# Nanobody substitutions against a bacterial toxin

Target, a bacterial toxin or one of its domains: MASYKLSSAAESDLKRIWFRGLDEFGETQADAYYYRFIERFEQLAEQPYIAPAVDDIRQGYRRAVCGVDNIYYRIHGDSIKIMRVLGRQDAQLNL

Starting nanobody, numbered sequentially along the chain: QVQLVESGGGLVQAGGSLRLSCAASRSVPGIYAMGWYRQAPGKQRELVADITRRGRTNYADSVKGRFTIARDNAKNTAYLQMNSLKPEDTAVYYCNAKIATASGEELWGQGTQVTVSS

Here is the predicted structure of the unmutated complex.
Amino acid sequence: MASYKLSSAAESDLKRIWFRGLDEFGETQADAYYYRFIERFEQLAEQPYIAPAVDDIRQGYRRAVCGVDNIYYRIHGDSIKIMRVLGRQDAQLNL
Amino acid sequence: QVQLVESGGGLVQAGGSLRLSCAASRSVPGIYAMGWYRQAPGKQRELVADITRRGRTNYADSVKGRFTIARDNAKNTAYLQMNSLKPEDTAVYYCNAKIATASGEELWGQGTQVTVSS
């Protein structure tokens, strides 16, 4: 089974996104959005090169879209590591 | 606070069937895989089957073709249909859920006994 791991920063990003969704839309919607990321990570682990490289933003990173956020990840051998999950403005400030 | 609760174990004659269920006691964000492990007396715990949110499955060779795993993502529930049971399937069956965290957190059920008599 193709695999992925989360960095501590990416885990924190997901928690922040979940809590924001909870406050704005409620638990059902926050959970649904969170699970979109889980399914997207699985897809990226299976096809690591499907998303474009963004070396001009950060060397070795690739960027995939999920909803209104971007997933930044690196490829490590036969697996991937999810480095950050950021909205457009957050990427400009946090990468 | 979150518990995995197994049900459906018991005693059955060889050739029979059982259906195991496992449910999380409450919503847990980030469960990416659920599965079943088993442990017979004096043996190491072994994977029986697992399934991802997108429905990809993996089976131990010893159960392939006889066992079927499924999940209901809305209920965070996994099911193991066990057909053509053999005495060597006798074990405690443990539900497992894998959480998408940096540390690789997992949840385990308390286990349910399956006994297959000859």

All structures and binding changes here come from a prediction model's assessment of each mutant, not from measurements.

## 1. What does R56L/A102G do?

The nanobody's R56 (CDR2) forms a salt bridge with target E46, while A102 (CDR3) touches target S8 and makes a backbone hydrogen bond to E11. Computed binding goes down sharply, and no reliable pose emerges. Losing the charge pair or loosening CDR3 with glycine could be responsible.

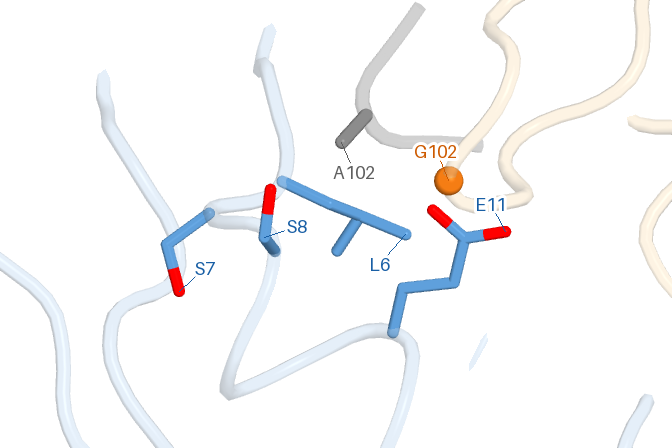
A102G, overlaid on the parent's pose near target L6, S7, S8 and E11, with old side chains gray, new ones orange and target residues blue. Throughout, dashed lines are the polar contacts of just the one model drawn; the text goes by what most predictions agree on, which may be fewer bonds.

## 2. How does V28F fare?

V28 in CDR1 hydrogen-bonds through its backbone to target Y35. The substitution is favored by the calculation, and this mutant becomes the parent sequence. F28 rests against target K15, W18 and Y34, while neighboring CDR1 residues gain backbone hydrogen bonds to Y34 and Y35. The ring probably reaches aromatic surface that valine cannot.

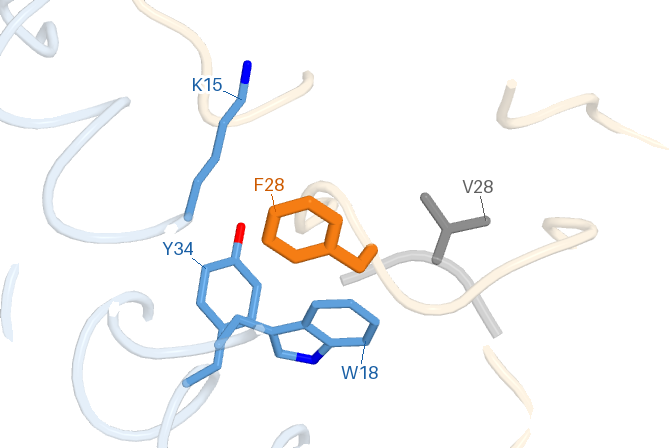
V28F with target K15, W18 and Y34.

## 3. What happens with P29L?

P29 in CDR1 only grazes target Y34 and Y35. Computed binding is essentially unchanged, so proline stays. Leucine contacts target W18, D31, Y34 and Y35, but the binder's F28 leaves W18 and S27 loses its hydrogen bonds. Gains and losses appear to cancel.

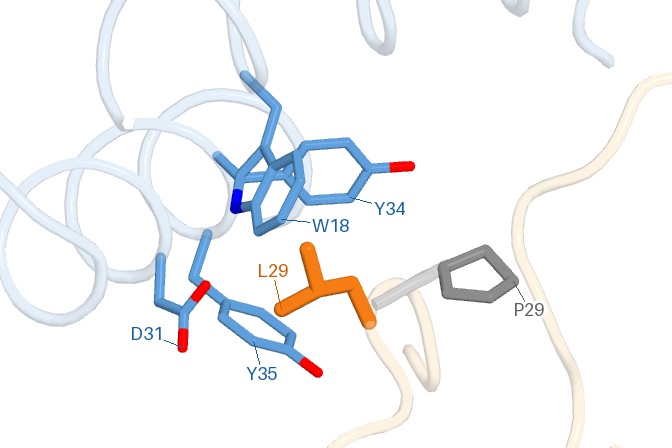
P29L with target W18, D31, Y34 and Y35.

## 4. What about F28I/P29F?

F28 lies against target K15, W18 and Y34, and P29 makes little contact. The pair is predicted to destabilize the complex greatly. Without a dependable pose, we can only infer that a ring at 29 may not replace the one at 28.

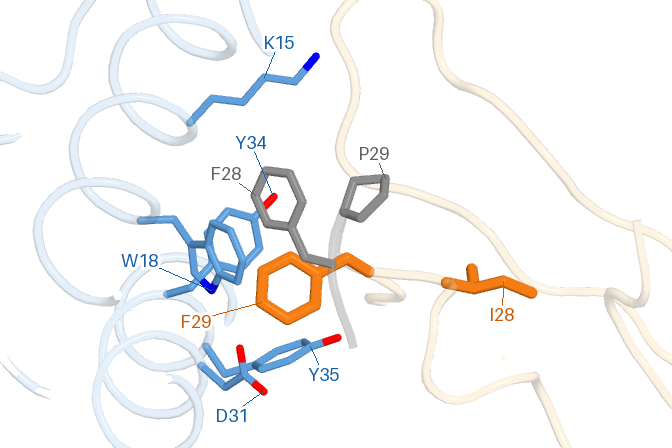
F28I/P29F with target K15, W18, D31, Y34 and Y35.

## 5. How does I31Y affect the complex?

The backbone of I31 in CDR1 hydrogen-bonds to target Y35. Tyrosine is disfavored by the calculation. Its placement is uncertain, though the larger side chain might disturb the loop's shape.

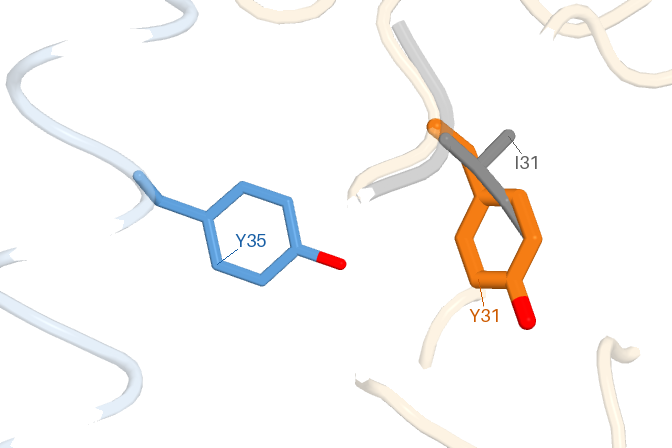
I31Y with target Y35.

## 6. What comes of F28V/T101L/A102I?

F28 contacts target K15, W18 and Y34. In CDR3, T101 touches target E11, and A102 touches S8 and E11. Computed binding goes down steeply, leaving no credible pose. The mutant undoes the favored V28F, and its greasy CDR3 side chains may also suit this polar patch poorly.

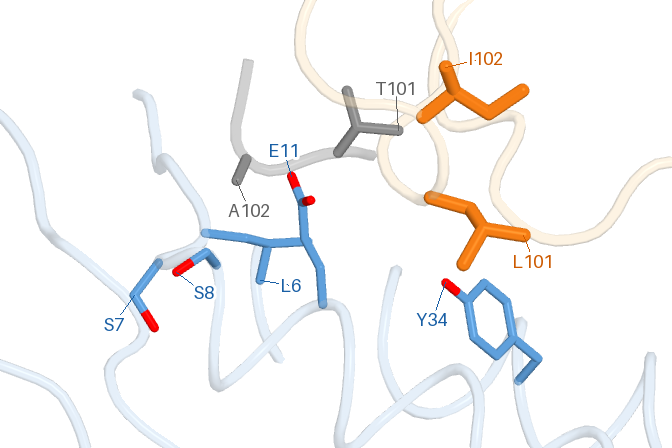
T101L/A102I with target L6, S7, S8, E11 and Y34.

## 7. What is the effect of P29R/Y32A/A100V?

P29 skims target Y34 and Y35, Y32 (CDR1) leans on target Y4, and A100 (CDR3) brushes Y4, L6, Y34 and I38. The combination is predicted to stabilize the complex and becomes the parent sequence.

R29 lies along target W18 and Y34 and forms a salt bridge with D31. V100 meets L6 and I38, on a target strand and helix respectively, while A32 makes only faint contact. Charge pairing and hydrophobic packing plausibly outweigh several lost hydrogen bonds, but no substitution can be credited alone.

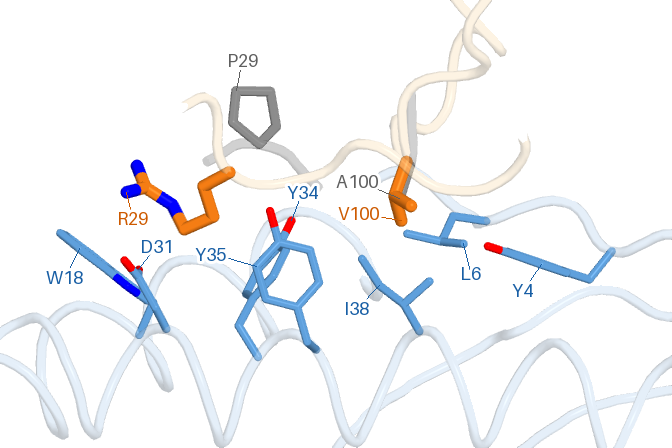
P29R/A100V with target Y4, L6, W18, D31, Y34, Y35 and I38.

## 8. How does T52S/R53Y change things?

In CDR2, T52 touches target E42. R53 contacts target Y35 and I38, pairs with E39 and makes a backbone hydrogen bond to E42. Computed binding goes up, and both substitutions join the parent sequence.

S52 hydrogen-bonds to target E42 and touches M1. Y53 gives up the salt bridge but keeps the backbone bond and covers Y35, I38 and E39 along the helix. Elsewhere, the binder's R29 gains contact with Y35, and R56 regains its bridge to E46. A better-seated CDR2 may explain the gain.

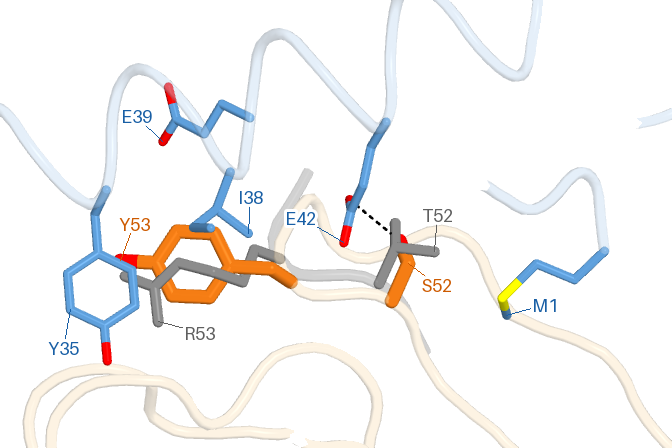
T52S/R53Y with target M1, Y35, I38, E39 and E42.

## 9. What does R29L do?

R29 contacts target W18, Y34 and Y35 and pairs with D31. Leucine is strongly disfavored by the calculation. It still touches W18, D31 and Y34, but loses Y35 and the salt bridge. This single substitution suggests that nonpolar packing cannot replace arginine's charge and reach.

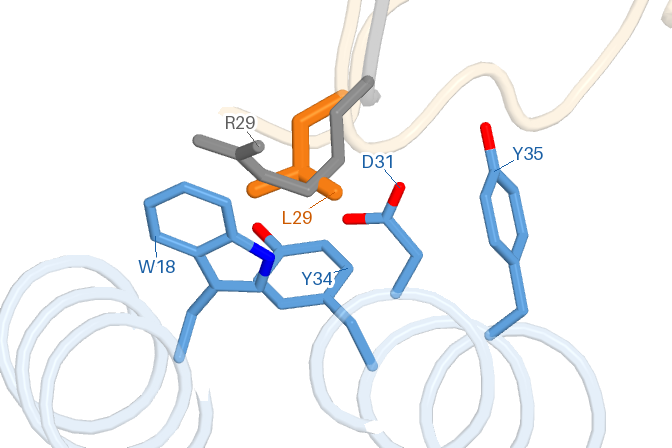
R29L with target W18, D31, Y34 and Y35.

## 10. How does F28I/R29L/G104N fare?

F28 now only grazes target Y35, R29 pairs with target D31, and G104 (CDR3) has no persistent contact. Computed binding goes down sharply. I28 makes a backbone hydrogen bond to Y35 and N104 brushes target K5, but the binder's A102 leaves S8. The missing D31 salt bridge is a likely cause.

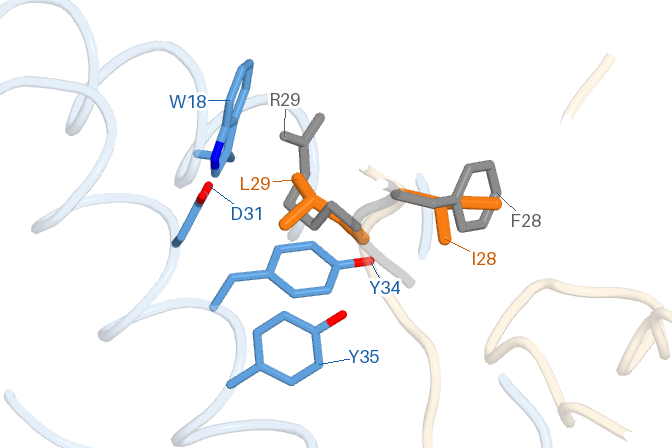
F28I/R29L with target W18, D31, Y34 and Y35.

## 11. What happens with R29L/A32K?

R29 spans target D31 and the nearby aromatics, while A32 lightly touches target Y4 and I38. A large destabilization of the complex is predicted. K32 contacts Y4 and hydrogen-bonds to its backbone, but L29 scarcely reaches Y34, and the binder's G30 loses its bond to Y35. Lysine's new contact apparently cannot compensate.

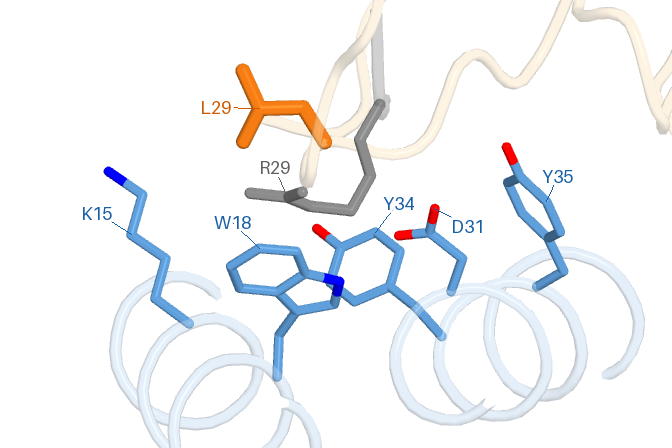
R29L with target K15, W18, D31, Y34 and Y35.

## 12. What about S52T/R56K/S103P?

S52 hydrogen-bonds to target E42, R56 packs and pairs with target E46, and S103 (CDR3) has no lasting contact. The calculation heavily disfavors this mutant. T52 loses the hydrogen bond, K56 keeps the salt bridge with less packing, and P103 grazes target E11. Weaker CDR2 contacts or a proline-stiffened CDR3 could be the reason.

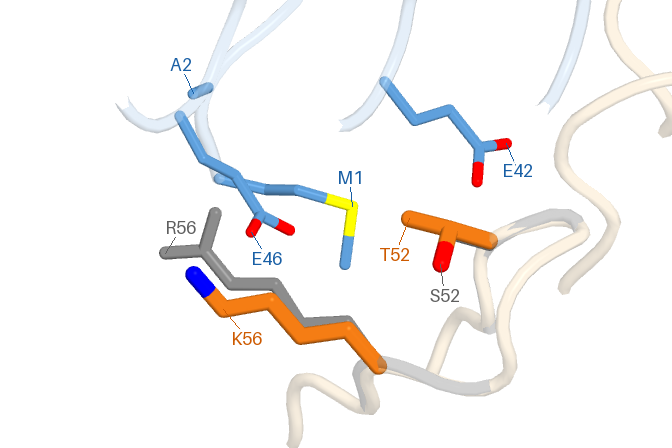
S52T/R56K with target M1, A2, E42 and E46.

## 13. What comes of R29L/G104N?

R29 pairs with target D31, whereas G104 has no regular partner. Computed binding goes down a long way. L29 just brushes target Y34, and N104 just brushes K5. The binder's F28 returns to target W18, but that seems a poor exchange for arginine's contacts.

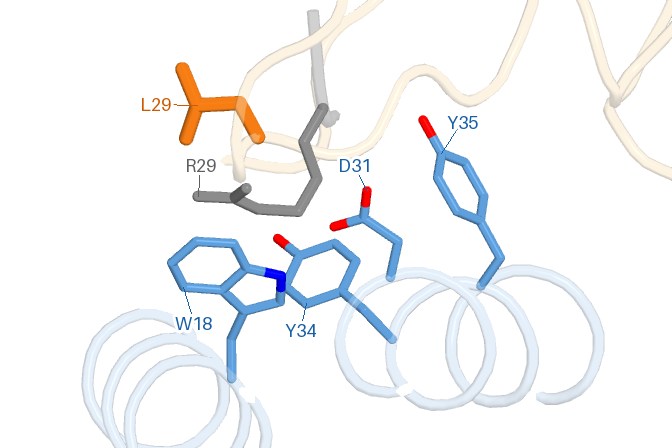
R29L with target W18, D31, Y34 and Y35.

## 14. How does R29L/V100A/G104N compare?

R29 bridges to target D31, V100 sits against target L6 and I38, and G104 makes no consistent contact. The mutant is predicted to destabilize the complex. L29 contacts target W18, D31, Y34 and Y35 without a salt bridge, A100 touches the target only lightly, and N104 finds no partner. The loss is milder than with R29L/G104N, perhaps because leucine packs more fully, so valine's own contribution remains uncertain.

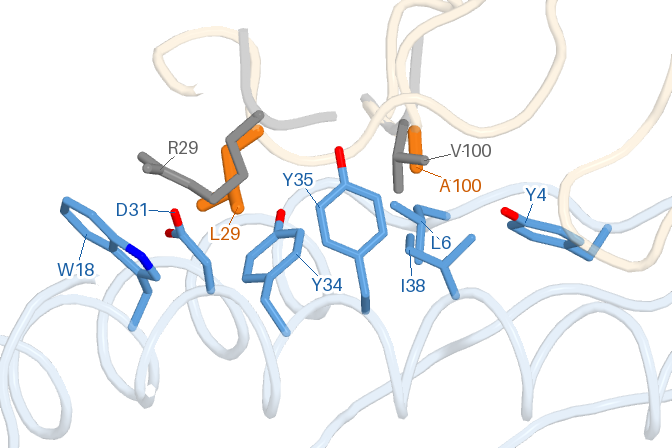
R29L/V100A with target Y4, L6, W18, D31, Y34, Y35 and I38.

## 15. What is the effect of R29L/A32K/S103N?

R29 pairs with target D31, A32 skims target Y4 and I38, and S103 has no stable contact. This mutant is strongly disfavored by the calculation. K32 again bonds to the Y4 backbone, N103 adds no contact, and L29 only grazes target K15, Y34 and Y35. Losing arginine probably dominates.

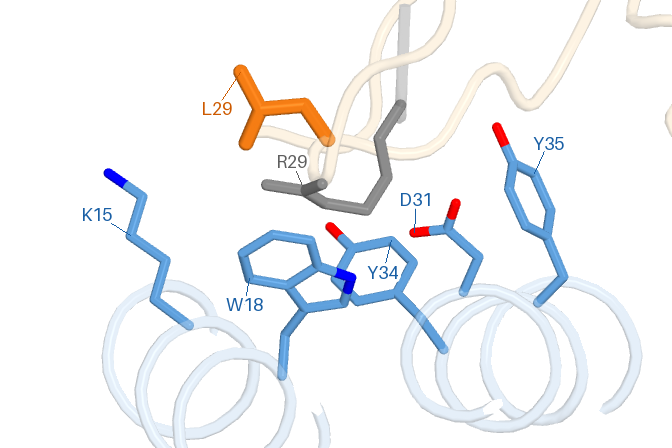
R29L with target K15, W18, D31, Y34 and Y35.

## 16. What does F28I/R29L do?

F28 brushes target Y35, and R29 engages target W18, D31, Y34 and Y35. Computed binding goes down steeply, with no trustworthy pose. R29L alone causes a large predicted loss, so isoleucine's share is unclear.

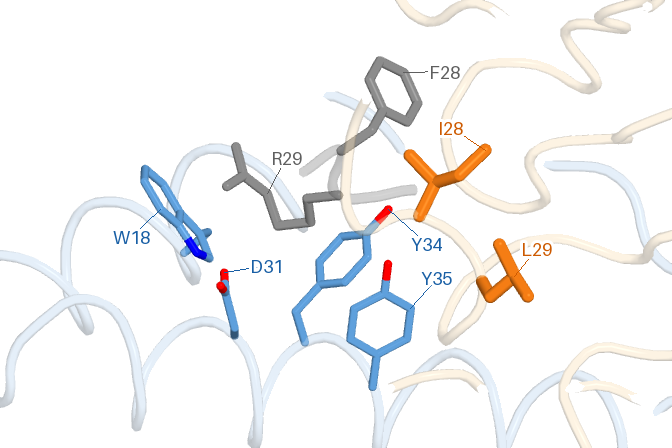
F28I/R29L, overlaid on the parent's pose near target W18, D31, Y34 and Y35.

## 17. How does G30V/T101D/A102R fare?

The backbone of G30 (CDR1) hydrogen-bonds to target Y35, T101 touches target E11, and A102 contacts S8 and E11. The trio is predicted to destabilize the complex severely, and its pose is unresolved. Valine might constrain CDR1, aspartate might repel E11, or arginine might crowd the site.

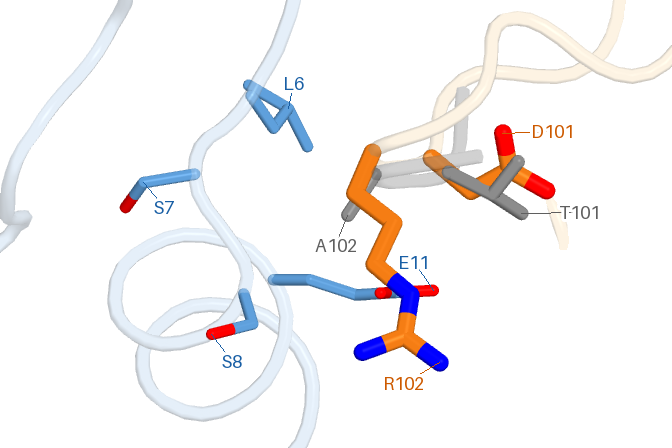
T101D/A102R with target L6, S7, S8 and E11.

## Which design comes out best?

Mutant 8, carrying V28F/P29R/Y32A/T52S/R53Y/A100V, has far better computed binding than the starting nanobody, with moderate confidence in its predicted interface.

Final sequence: QVQLVESGGGLVQAGGSLRLSCAASRSFRGIAAMGWYRQAPGKQRELVADISYRGRTNYADSVKGRFTIARDNAKNTAYLQMNSLKPEDTAVYYCNAKIVTASGEELWGQGTQVTVSS

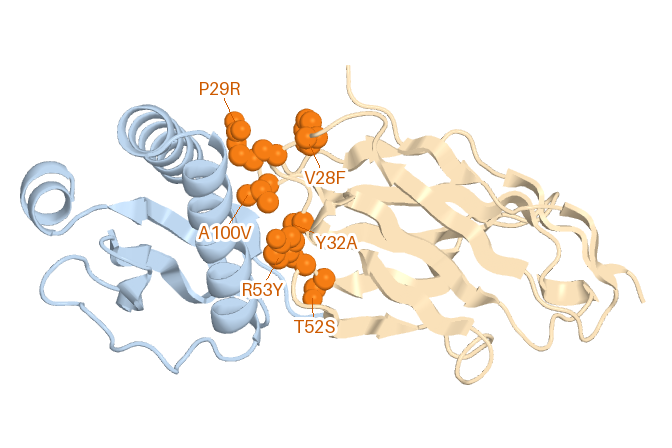
The final complex, with the target pale blue, the nanobody pale orange and substituted side chains as orange spheres.

## What does this target want from a binder?

In CDR1, the predictions favor arginine at 29, long enough to lie across target W18, Y34 and Y35 and charged to pair with D31. Beside it, G30 supplies a backbone hydrogen bond to Y35. Phenylalanine at 28 is favored over valine early on, though it makes little final contact.

In CDR2, they favor the combination of a small hydroxyl side chain at 52 for target E42 and an aromatic ring at 53 over Y35, I38 and E39. R54 and R56 complement the acidic helix, both pairing with E46.

In CDR3, the favored design places hydrophobic V100 against target L6 and I38, with small, uncharged T101 and A102 beside E11.

The predictions argue against leucine in place of R29, and against tyrosine at 31. Replacing R56, or putting bulky or charged residues at 101 and 102, also looks risky, although those substitutions appear only in combinations.